Designing a minibinder against a pyridoxamine 5'-phosphate oxidase-like protein

A helical histidine, whose ring can both accept close packing and form hydrogen bonds, is the most distinctive residue of this site. Around it lie hydrophobic side chains, a proline-containing loop and strands bearing lysines. The target is a pyridoxamine 5'-phosphate oxidase-like domain-containing protein from Lactobacillaceae, possibly just one domain of it, and the binder has 65 residues. All structures and outcomes here are computed, with no experiment behind them.

Target sequence: MDKQDIELLQQVYATADKLALSTSLNDTADVKVINFVWYADQPDTLYFSSVRGSNALAIYAKHADAALITIPHESETTNPFVRAHHVTITPSDKTMADDLLPRYLELVPNYQHVWDAIGPQLVAYEIKLHDVHVDAGLGQRKINLVF

Starting binder: SYERKKRFVEFIPENSEEFRKQKDFLENFLIEMQDVSDEEFIEELYNYIKKFLTEEQQKAIKEFR

Here is the predicted structure of the unmutated complex.
């Protein structure tokens, strides 16, 4: 894995705190926007949260295969994104309270109030990337990575 | 449904200085709660925000439900 390619991937991760996540179950597709966080030492992994007991968790448990595209901040006028046609969703062994919250507070705007309202109900999930397309924006590099 | 959750959020007054600073909160709260029932969403949001509301505002929100 080329260090320059990983650096570009992480540069593009940093343009976003939201992504569109596409899931499917029994030939029914669904799509929604979620918040996500990432760590520089885990370039193939994105983290997100879901409410304990919600219907979404049953979907992930029955069909872990999904797809995604990151949604750049409004200020990113050249439309950078990471897109993956196949990712794998699993429960995380990290927790929101003990592990992920500091990163959410760093990357997701004004998340402290979300945490204060519902934090104890949130459980952590991981998204493993396999093959990704990285588009650094109009007029910039575009690459494909395999993990 | 998502539409009922959205209508409830629109009912909340936006003109308090503290609440205007919370625009990102409301957006991200809606994202985090999109997969729960309308009743759970409304209850959790109200329990968090009621400290920012006047008694008249609290009464109006209870009547919405």
């Amino acid at each position: 894995m080329d260090k320059q390619d990983i650096e570009l991937l992480q540069q593009v991760y940093a343009t976003a705190d939201k992504l569109a996540l596409s899931t499917s179950l029994n030939d029914t597709a669904d799509v929604k926007v979620i918040n996500f966080v990432w760590y520089a030492d885990q370039p193939d992994t994105l983290y997100f949260s879901s409410v304990r007991g919600s219907n979404a968790l049953a979907i992930y448990a029955k069909h872990a295969d999904a797809a995604l595209i990151t949604i750049p901040h409004e200020s990113e006028t050249t439309n950078p994104f990471v897109r993956a046609h196949h990712v794998t969703i699993t429960p995380s062994d990290k927790t929101m309270a003990d592990d992920l919250l500091p990163r959410y507070l760093e990357l997701v705007p004004n998340y402290q109030h979300v945490w204060d309202a519902i934090g104890p109900q949130l459980v952590a999930y991981e998204i493993k990337l396999h093959d990704v397309h990285v588009d650094a924006g109009l007029g910039q590099r575009k690459i494909n990575l395999v993990f | 449904s998502y539409e009922r959750k959205k209508r409830f959020v629109e009912f909340i007054p936006e003109n308090s200085e503290e609440f205007r600073k919370q625009k990102d909160f409301l957006e991200n709260f809606l994202i985090e709660m999109q997969d729960v029932s309308d009743e759970e969403f409304i209850e959790e949001l109200y329990n968090y925000i009621k400290k920012f509301l006047t008694e008249e505002q609290q009464k109006a929100i209870k009547e919405f439900r």

That histidine is the target's His113, met by the binder's Phe25 and Tyr48. The binder's second helix runs across the site, with further contacts from the following loop and third helix. Every substitution is in the binder, and each mutant is compared with the parent sequence, meaning the best design so far.

1. Problem: Characterise the predicted binding outcome of p.Phe29Leu/p.Asp35Met/p.Val36Ile. Solution: Impaired binding, with no reliable placement on the target. In the parent sequence, helical Phe29 rests on the target's Ala117 and Ile118, while in the loop Asp35 forms a salt bridge with target Lys32 and Val36 touches target Val51. Losing the ring or the charge could matter, but the three changes cannot be separated. The mutant is dropped.

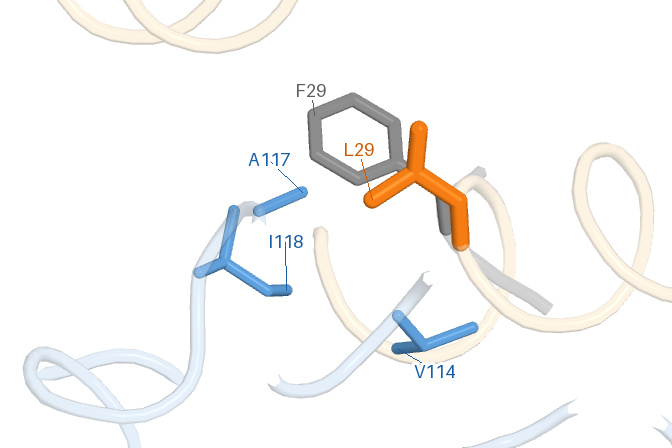
The p.Phe29Leu substitution near target Val114, Ala117 and Ile118, with the old side chain gray, the new one orange and target residues blue. Dashes in these pictures mark polar contacts in a single prediction; some don't hold up in repeat predictions, and the text doesn't count them.

2. Problem: What's the computed binding verdict on p.Ile61Leu? Solution: Indifferent, with no real change. Position 61 lies in the fourth helix, and neither isomer keeps a lasting contact with the target. So mild an exchange presumably leaves the interface alone. Ile61 stays.

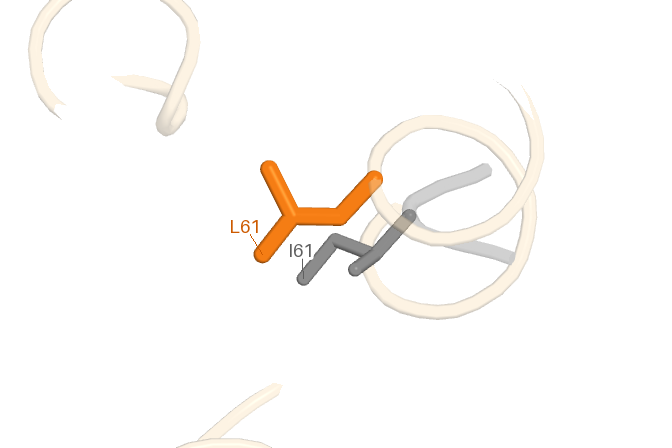
The p.Ile61Leu substitution, with no target residue near enough to draw.

3. Problem: If you tried p.Phe29Asp/p.Glu32Asp/p.Met33Gln, what would you anticipate for binding? Solution: A predicted decline, and the complex becomes uncertain. These second-helix positions face a largely hydrophobic patch. Phe29 and Met33 cover the target's Ile118, while Glu32 hydrogen-bonds to target Ser49 and Tyr111. Polar replacements probably cover the patch poorly, and aspartate also tends to destabilise helices. None is kept.

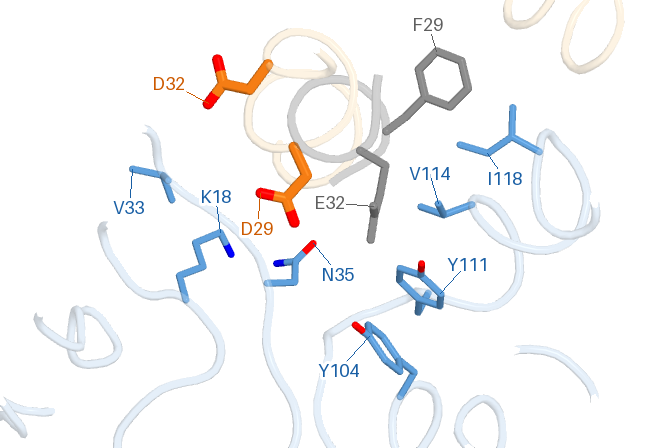
The p.Phe29Asp and p.Glu32Asp substitutions, laid onto the parent's pose near target Tyr111, Val114 and Ile118.

4. Problem: Is predicted binding impaired by p.Gln22Asp? Solution: No, it's preserved. Gln22, in the second helix, hydrogen-bonds to Asn110 in the target's loop, and aspartate does the same. The binder's Glu32 also picks up contact with target Ile118. A shorter polar partner seems to serve equally well, and the parent sequence stands.

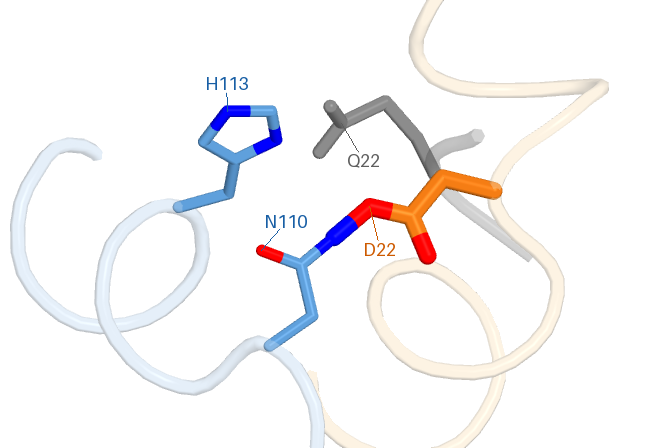
The p.Gln22Asp substitution beside target Asn110 and His113.

5. Problem: Could p.Asn28Phe weaken the interaction with the target? Solution: Yes, it is predicted to, leaving no trustworthy binding geometry. From the second helix, Asn28 hydrogen-bonds to the target's Lys18, Asn35 and the backbone of Pro109. A phenyl ring cannot replace these bonds and may be too bulky for the space. Asn28 is retained.

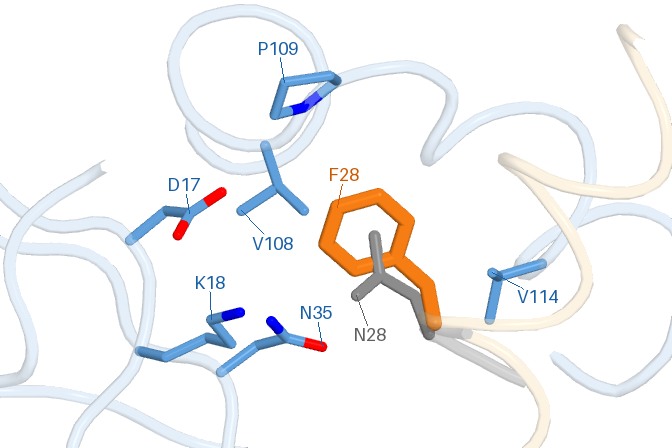
The p.Asn28Phe substitution among target Lys18, Asn35, Val108 and Pro109.

6. Problem: Characterise the modelled binding outcome of p.Met33Glu. Solution: Impaired binding, again without a convincing arrangement of the two chains. Met33 lays a flexible, nonpolar side chain against the target's Ile118. A carboxylate there would probably shed water without adequate compensation, which also fits the result with glutamine in mutant 3. Met33 stays.

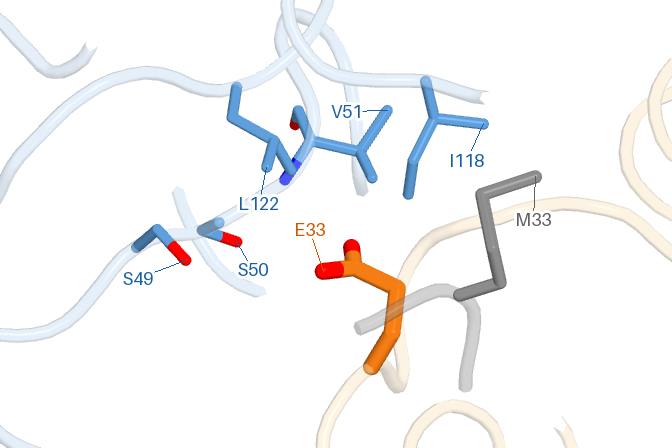
The p.Met33Glu substitution, laid onto the parent's pose near target Val51, Ile118 and Leu122.

7. Problem: What's the predicted binding verdict on p.Ile42Glu? Solution: Favorable, with much stronger binding. Neither residue at this third-helix position contacts the target consistently, and the binder's Asn28 even loses its hydrogen bond to target Lys18. The contacts do not explain the gain, though an indirect effect on the binder's fold is possible. This mutant becomes the parent sequence.

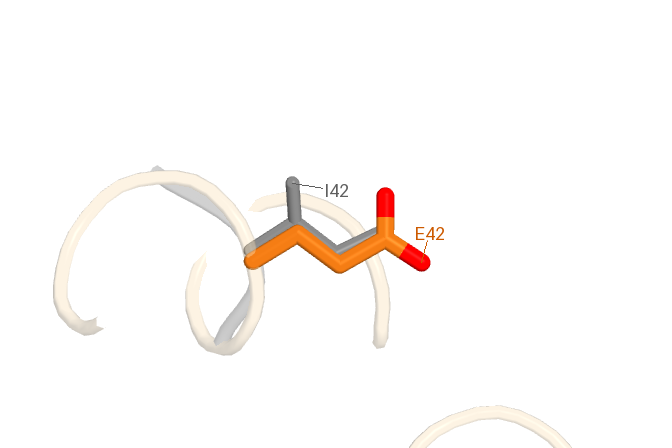
The p.Ile42Glu substitution, with no target residue within drawing range.

8. Problem: If you tried p.Lys21Glu/p.Phe29Ala/p.Glu44Trp, what would you anticipate for binding? Solution: A steep predicted decline. Ala29 gives up the ring's packing on target Ala117 and Ile118 and only grazes Val114. Trp44, in the third helix, trades a hydrogen bond to target Gln121 for contact with Ala117. Position 21 has no persistent contact either way. Neighbours shift too: Asn28 regains its bond to target Lys18, while Glu32 loses its bond to target Tyr111. The missing ring is a plausible cause, but is not isolated. The mutant is discarded.

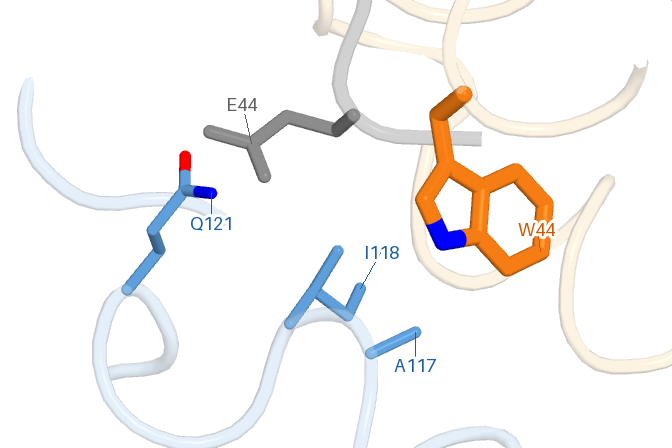
The p.Glu44Trp substitution beside target Ala117, Ile118 and Gln121.

9. Problem: Is binding impaired by p.Ile31Leu? Solution: Not at all; it's predicted to be enhanced. Ile31 sits in the second helix against the target's strand residues Lys18, Val33 and Ile34. Leucine keeps Lys18 and Val33 but lets go of Ile34, so added contact is not the explanation. Its shape or greater preference for helices might help. Leu31 is carried forward.

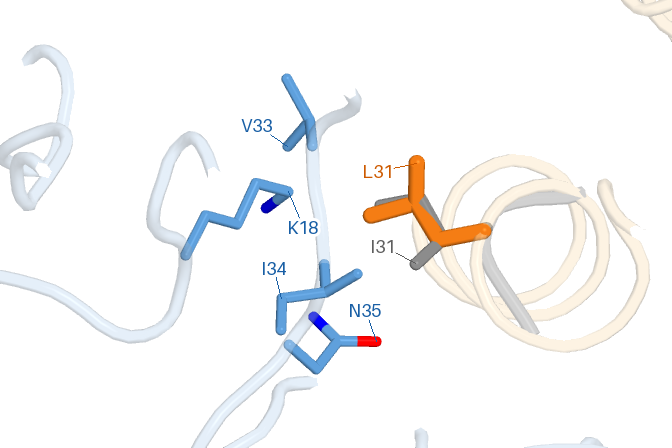
The p.Ile31Leu substitution against target Lys18, Val33, Ile34 and Asn35.

10. Problem: Could p.Gln22Leu weaken the interaction? Solution: Yes, and the predicted loss is large. Gln22 only brushes the target's Asn110 in this parent sequence. Leucine leans on target His113 instead, while the binder's Asp24 gains contact with Asn110. Since aspartate is tolerated here, the position appears to prefer a polar group, even when its bond is not consistently formed. Gln22 remains.

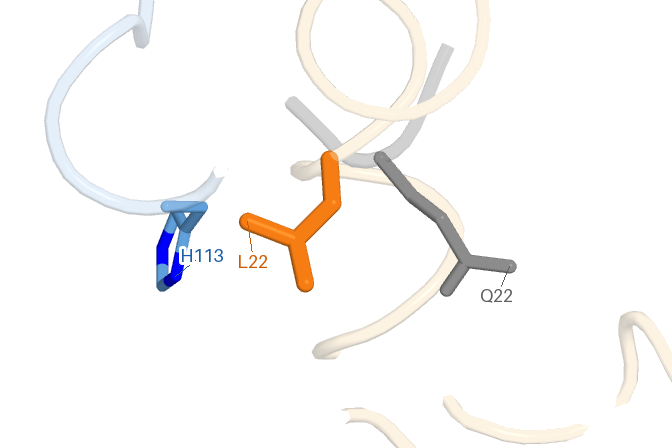
The p.Gln22Leu substitution next to target His113.

11. Problem: Characterise the computed binding outcome of p.Lys51Pro. Solution: Essentially unchanged binding. This third-helix position makes no regular contact with the target as either residue. Proline often disrupts helices, so the result says little about how stable the binder would be. Lys51 is kept.

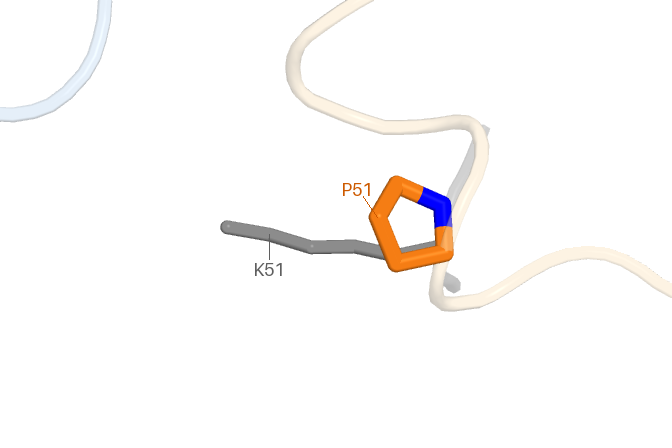
The p.Lys51Pro substitution, with no target residue close enough to show.

12. Problem: What's the predicted binding verdict on p.Glu18Leu/p.Val36Asp/p.Glu40Arg? Solution: Unfavorable, with weaker binding. Position 18 stays clear of the target. Asp36 still touches target Val51, but now sets a charge against a nonpolar group. Arg40, in the third helix, turns a faint contact with target Gln121 into a hydrogen bond, while Glu32 loses its packing on target Val114. The new bond evidently does not outweigh the combined costs, and the mutant is set aside.

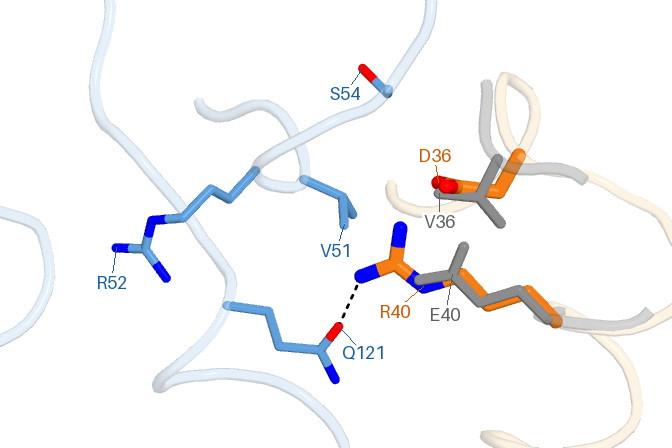
The p.Val36Asp and p.Glu40Arg substitutions near target Val51, Ser54 and Gln121.

13. Problem: If you tried p.Glu44Val, what would you anticipate for binding? Solution: Essentially no predicted change. Valine gives up the hydrogen bond to target Gln121 and only skims Ala117 and Ile118. The binder's Glu27 also leaves target Lys18. The Gln121 bond thus looks dispensable, so its loss alone is unlikely to explain mutant 8. Glu44 stays.

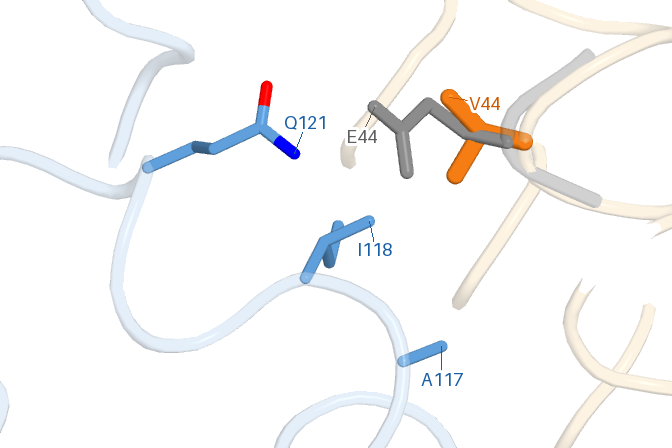
The p.Glu44Val substitution facing target Ala117, Ile118 and Gln121.

14. Problem: Is predicted binding impaired by p.Phe29Met/p.Glu32Ala/p.Tyr48Phe? Solution: Yes, severely. Met29 still reaches the target's Ala117 and Ile118, but without an aromatic face. Ala32 loses the hydrogen bonds to target Ser49 and Tyr111, along with most of the glutamate's packing. Phe48, in the third helix, keeps target Asp116 and Ala117 but, lacking the hydroxyl, neither bonds to nor rests on His113. Any of these could contribute, and none is adopted.

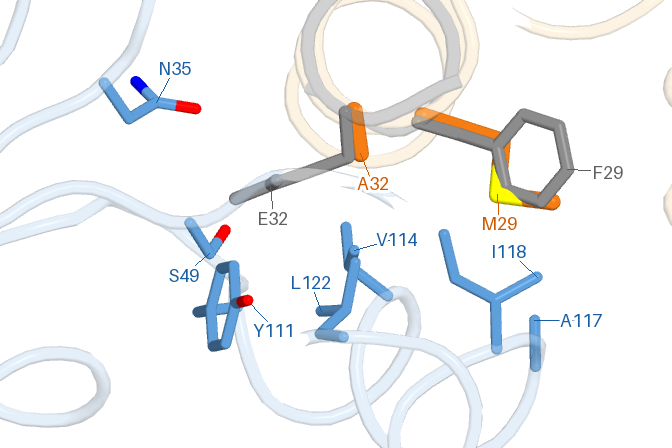
The p.Phe29Met and p.Glu32Ala substitutions near target Ser49, Tyr111, Ala117 and Ile118.

15. Problem: Could p.Glu63Ser weaken the interaction? Solution: Unlikely; it is predicted to strengthen it. Position 63 lies near the end of the fourth helix, with no sustained target contact before or after. The substitution removes a negative charge, but the contacts offer no reason for the gain. Ser63 joins the parent sequence.

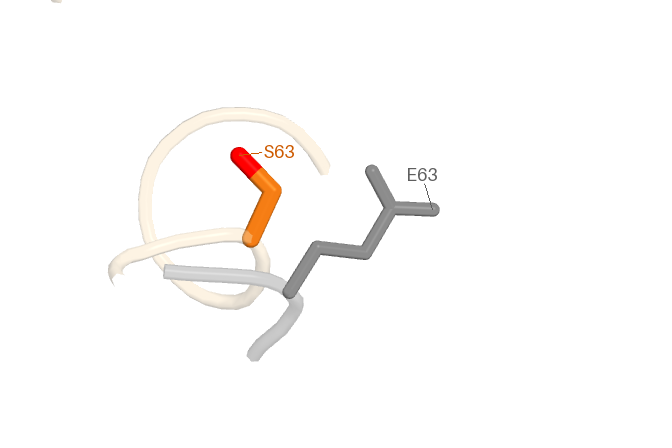
The p.Glu63Ser substitution, with no target residue near enough to appear.

16. Problem: Characterise the modelled binding outcome of p.Pro13Ala/p.Leu31Ile/p.Glu42Ile. Solution: Binding is about the same. Ile31 restores contact with target Ile34, the binder's Glu32 loses target Leu122, and positions 13 and 42 remain off the interface. Two earlier gains are reversed here at no clear cost. Ala13, in the first helix, may compensate, or those gains may depend on the surrounding sequence. The parent sequence keeps Pro13, Leu31 and Glu42.

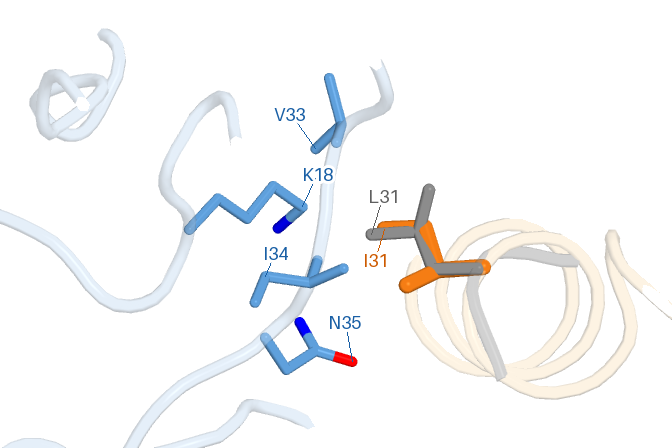
The p.Leu31Ile substitution against target Lys18, Val33 and Ile34.

17. Problem: What's the computed binding verdict on p.Asp24Ser? Solution: Unfavorable, with weaker binding. Asp24, in the second helix, rests on the target's Pro109. Serine instead hydrogen-bonds to target Asn110, as does the backbone of the binder's Lys21, while Gln22 loses its own bond to that residue. The rearranged bonds apparently fail to make up for the lost packing or charge. Asp24 is retained.

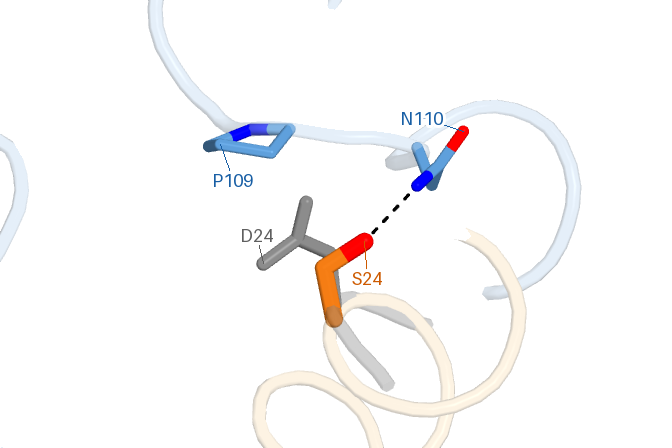
The p.Asp24Ser substitution beside target Pro109 and Asn110.

18. Problem: If you tried p.Phe19Met/p.Glu32Ala/p.Gln57Glu, what would you anticipate for binding? Solution: A predicted improvement. Positions 19 and 57, in the second and fourth helices, have no steady part in the interface. Ala32 again forfeits the bonds to target Ser49 and Tyr111, making only light contact with Val51, Val114 and Ile118, while the binder's Phe25 gains contact with target Asn110. Removing a partly buried charge may offset the lost bonds, though no single substitution can be credited. The result points to position 29 or 48 as the likelier problem in mutant 14. All three substitutions are carried forward.

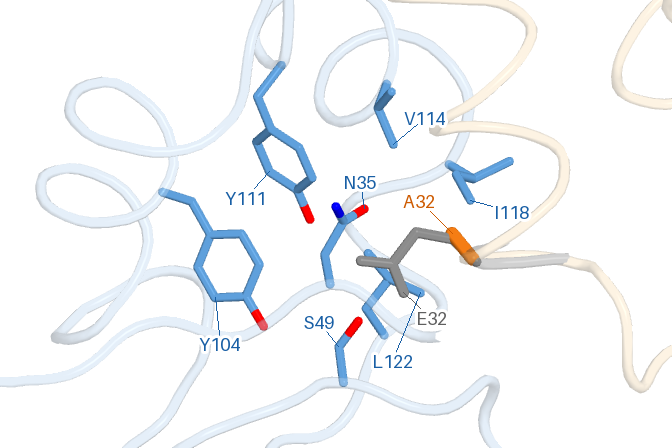
The p.Glu32Ala substitution near target Ser49, Tyr111, Val114 and Ile118.

19. Problem: Is predicted binding impaired by p.Gln34Arg/p.Asp35Asn/p.Phe52Trp? Solution: Yes, sharply. In the binder's loop, Arg34 loses glutamine's hydrogen bond to the backbone of target Val33 and lies against Lys32 and Ile34. Asn35 exchanges the salt bridge with target Lys32 for a neutral hydrogen bond and leaves Ala56. Trp52, in the third helix, touches target His113 as phenylalanine does. Making the loop more positive beside a lysine is a likely cost, although the larger ring may also contribute. The mutant is not kept.

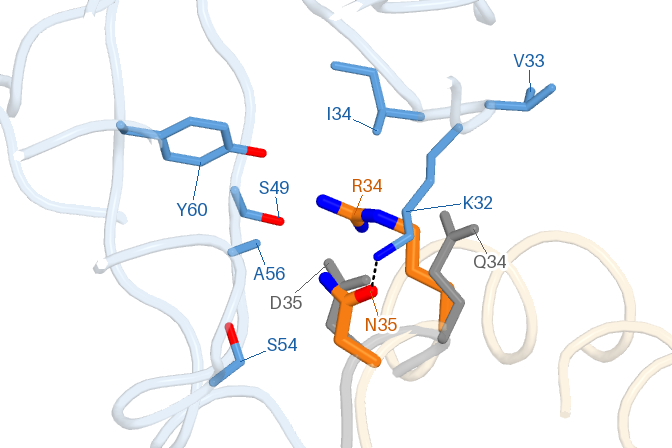
The p.Gln34Arg and p.Asp35Asn substitutions near target Lys32, Val33, Ile34 and Ala56.

The best design overall is mutant 18, which differs from the start by p.Phe19Met/p.Ile31Leu/p.Glu32Ala/p.Ile42Glu/p.Gln57Glu/p.Glu63Ser. It is predicted to bind far better, with a confidently modelled interface.

Final binder: SYERKKRFVEFIPENSEEMRKQKDFLENFLLAMQDVSDEEFEEELYNYIKKFLTEEEQKAIKSFR

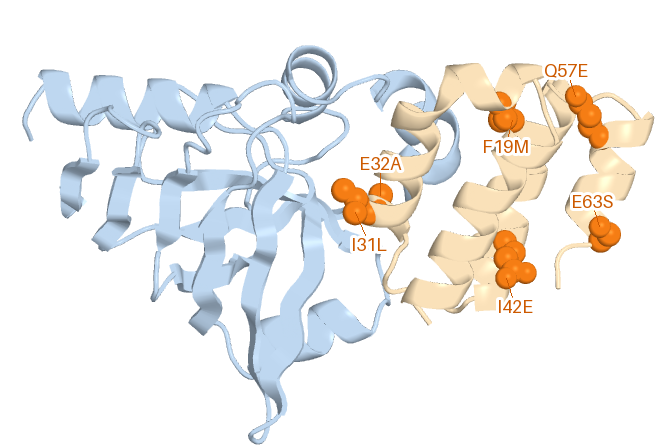
The whole final complex, with the target pale blue, the binder pale orange and side chains that differ from the start as orange spheres.

For this target, the predictions favor nonpolar cover over its Val114, Ala117 and Ile118, supplied by the binder's Phe25, Phe29 and Met33, with Tyr48 and Phe52 against target His113. Of these, only Met33 is tested alone, but every mutant lacking Phe29 fares worse. Leucine or isoleucine at binder position 31 suits the target's strands. Position 32 can be small, and the hydrogen bond from position 44 appears optional.

The predictions also favor polar partners around that core: glutamine or aspartate at binder position 22 near target Asn110, Asp24 on target Pro109, and Asn28 bonding to target Asn35 and the Pro109 backbone. On the evidence of combined substitutions, the binder's Gln34, Asp35 and Val36 are worth keeping against target Val33, Lys32 and Val51. Changes away from the interface can help, though for unexplained reasons. The choices to avoid in the binder are a negative charge at 33, a bulky ring at 28, leucine at 22, serine at 24 and, less certainly, loss of the Phe29 ring or Tyr48 hydroxyl, or a more positive loop beside the target's Lys32.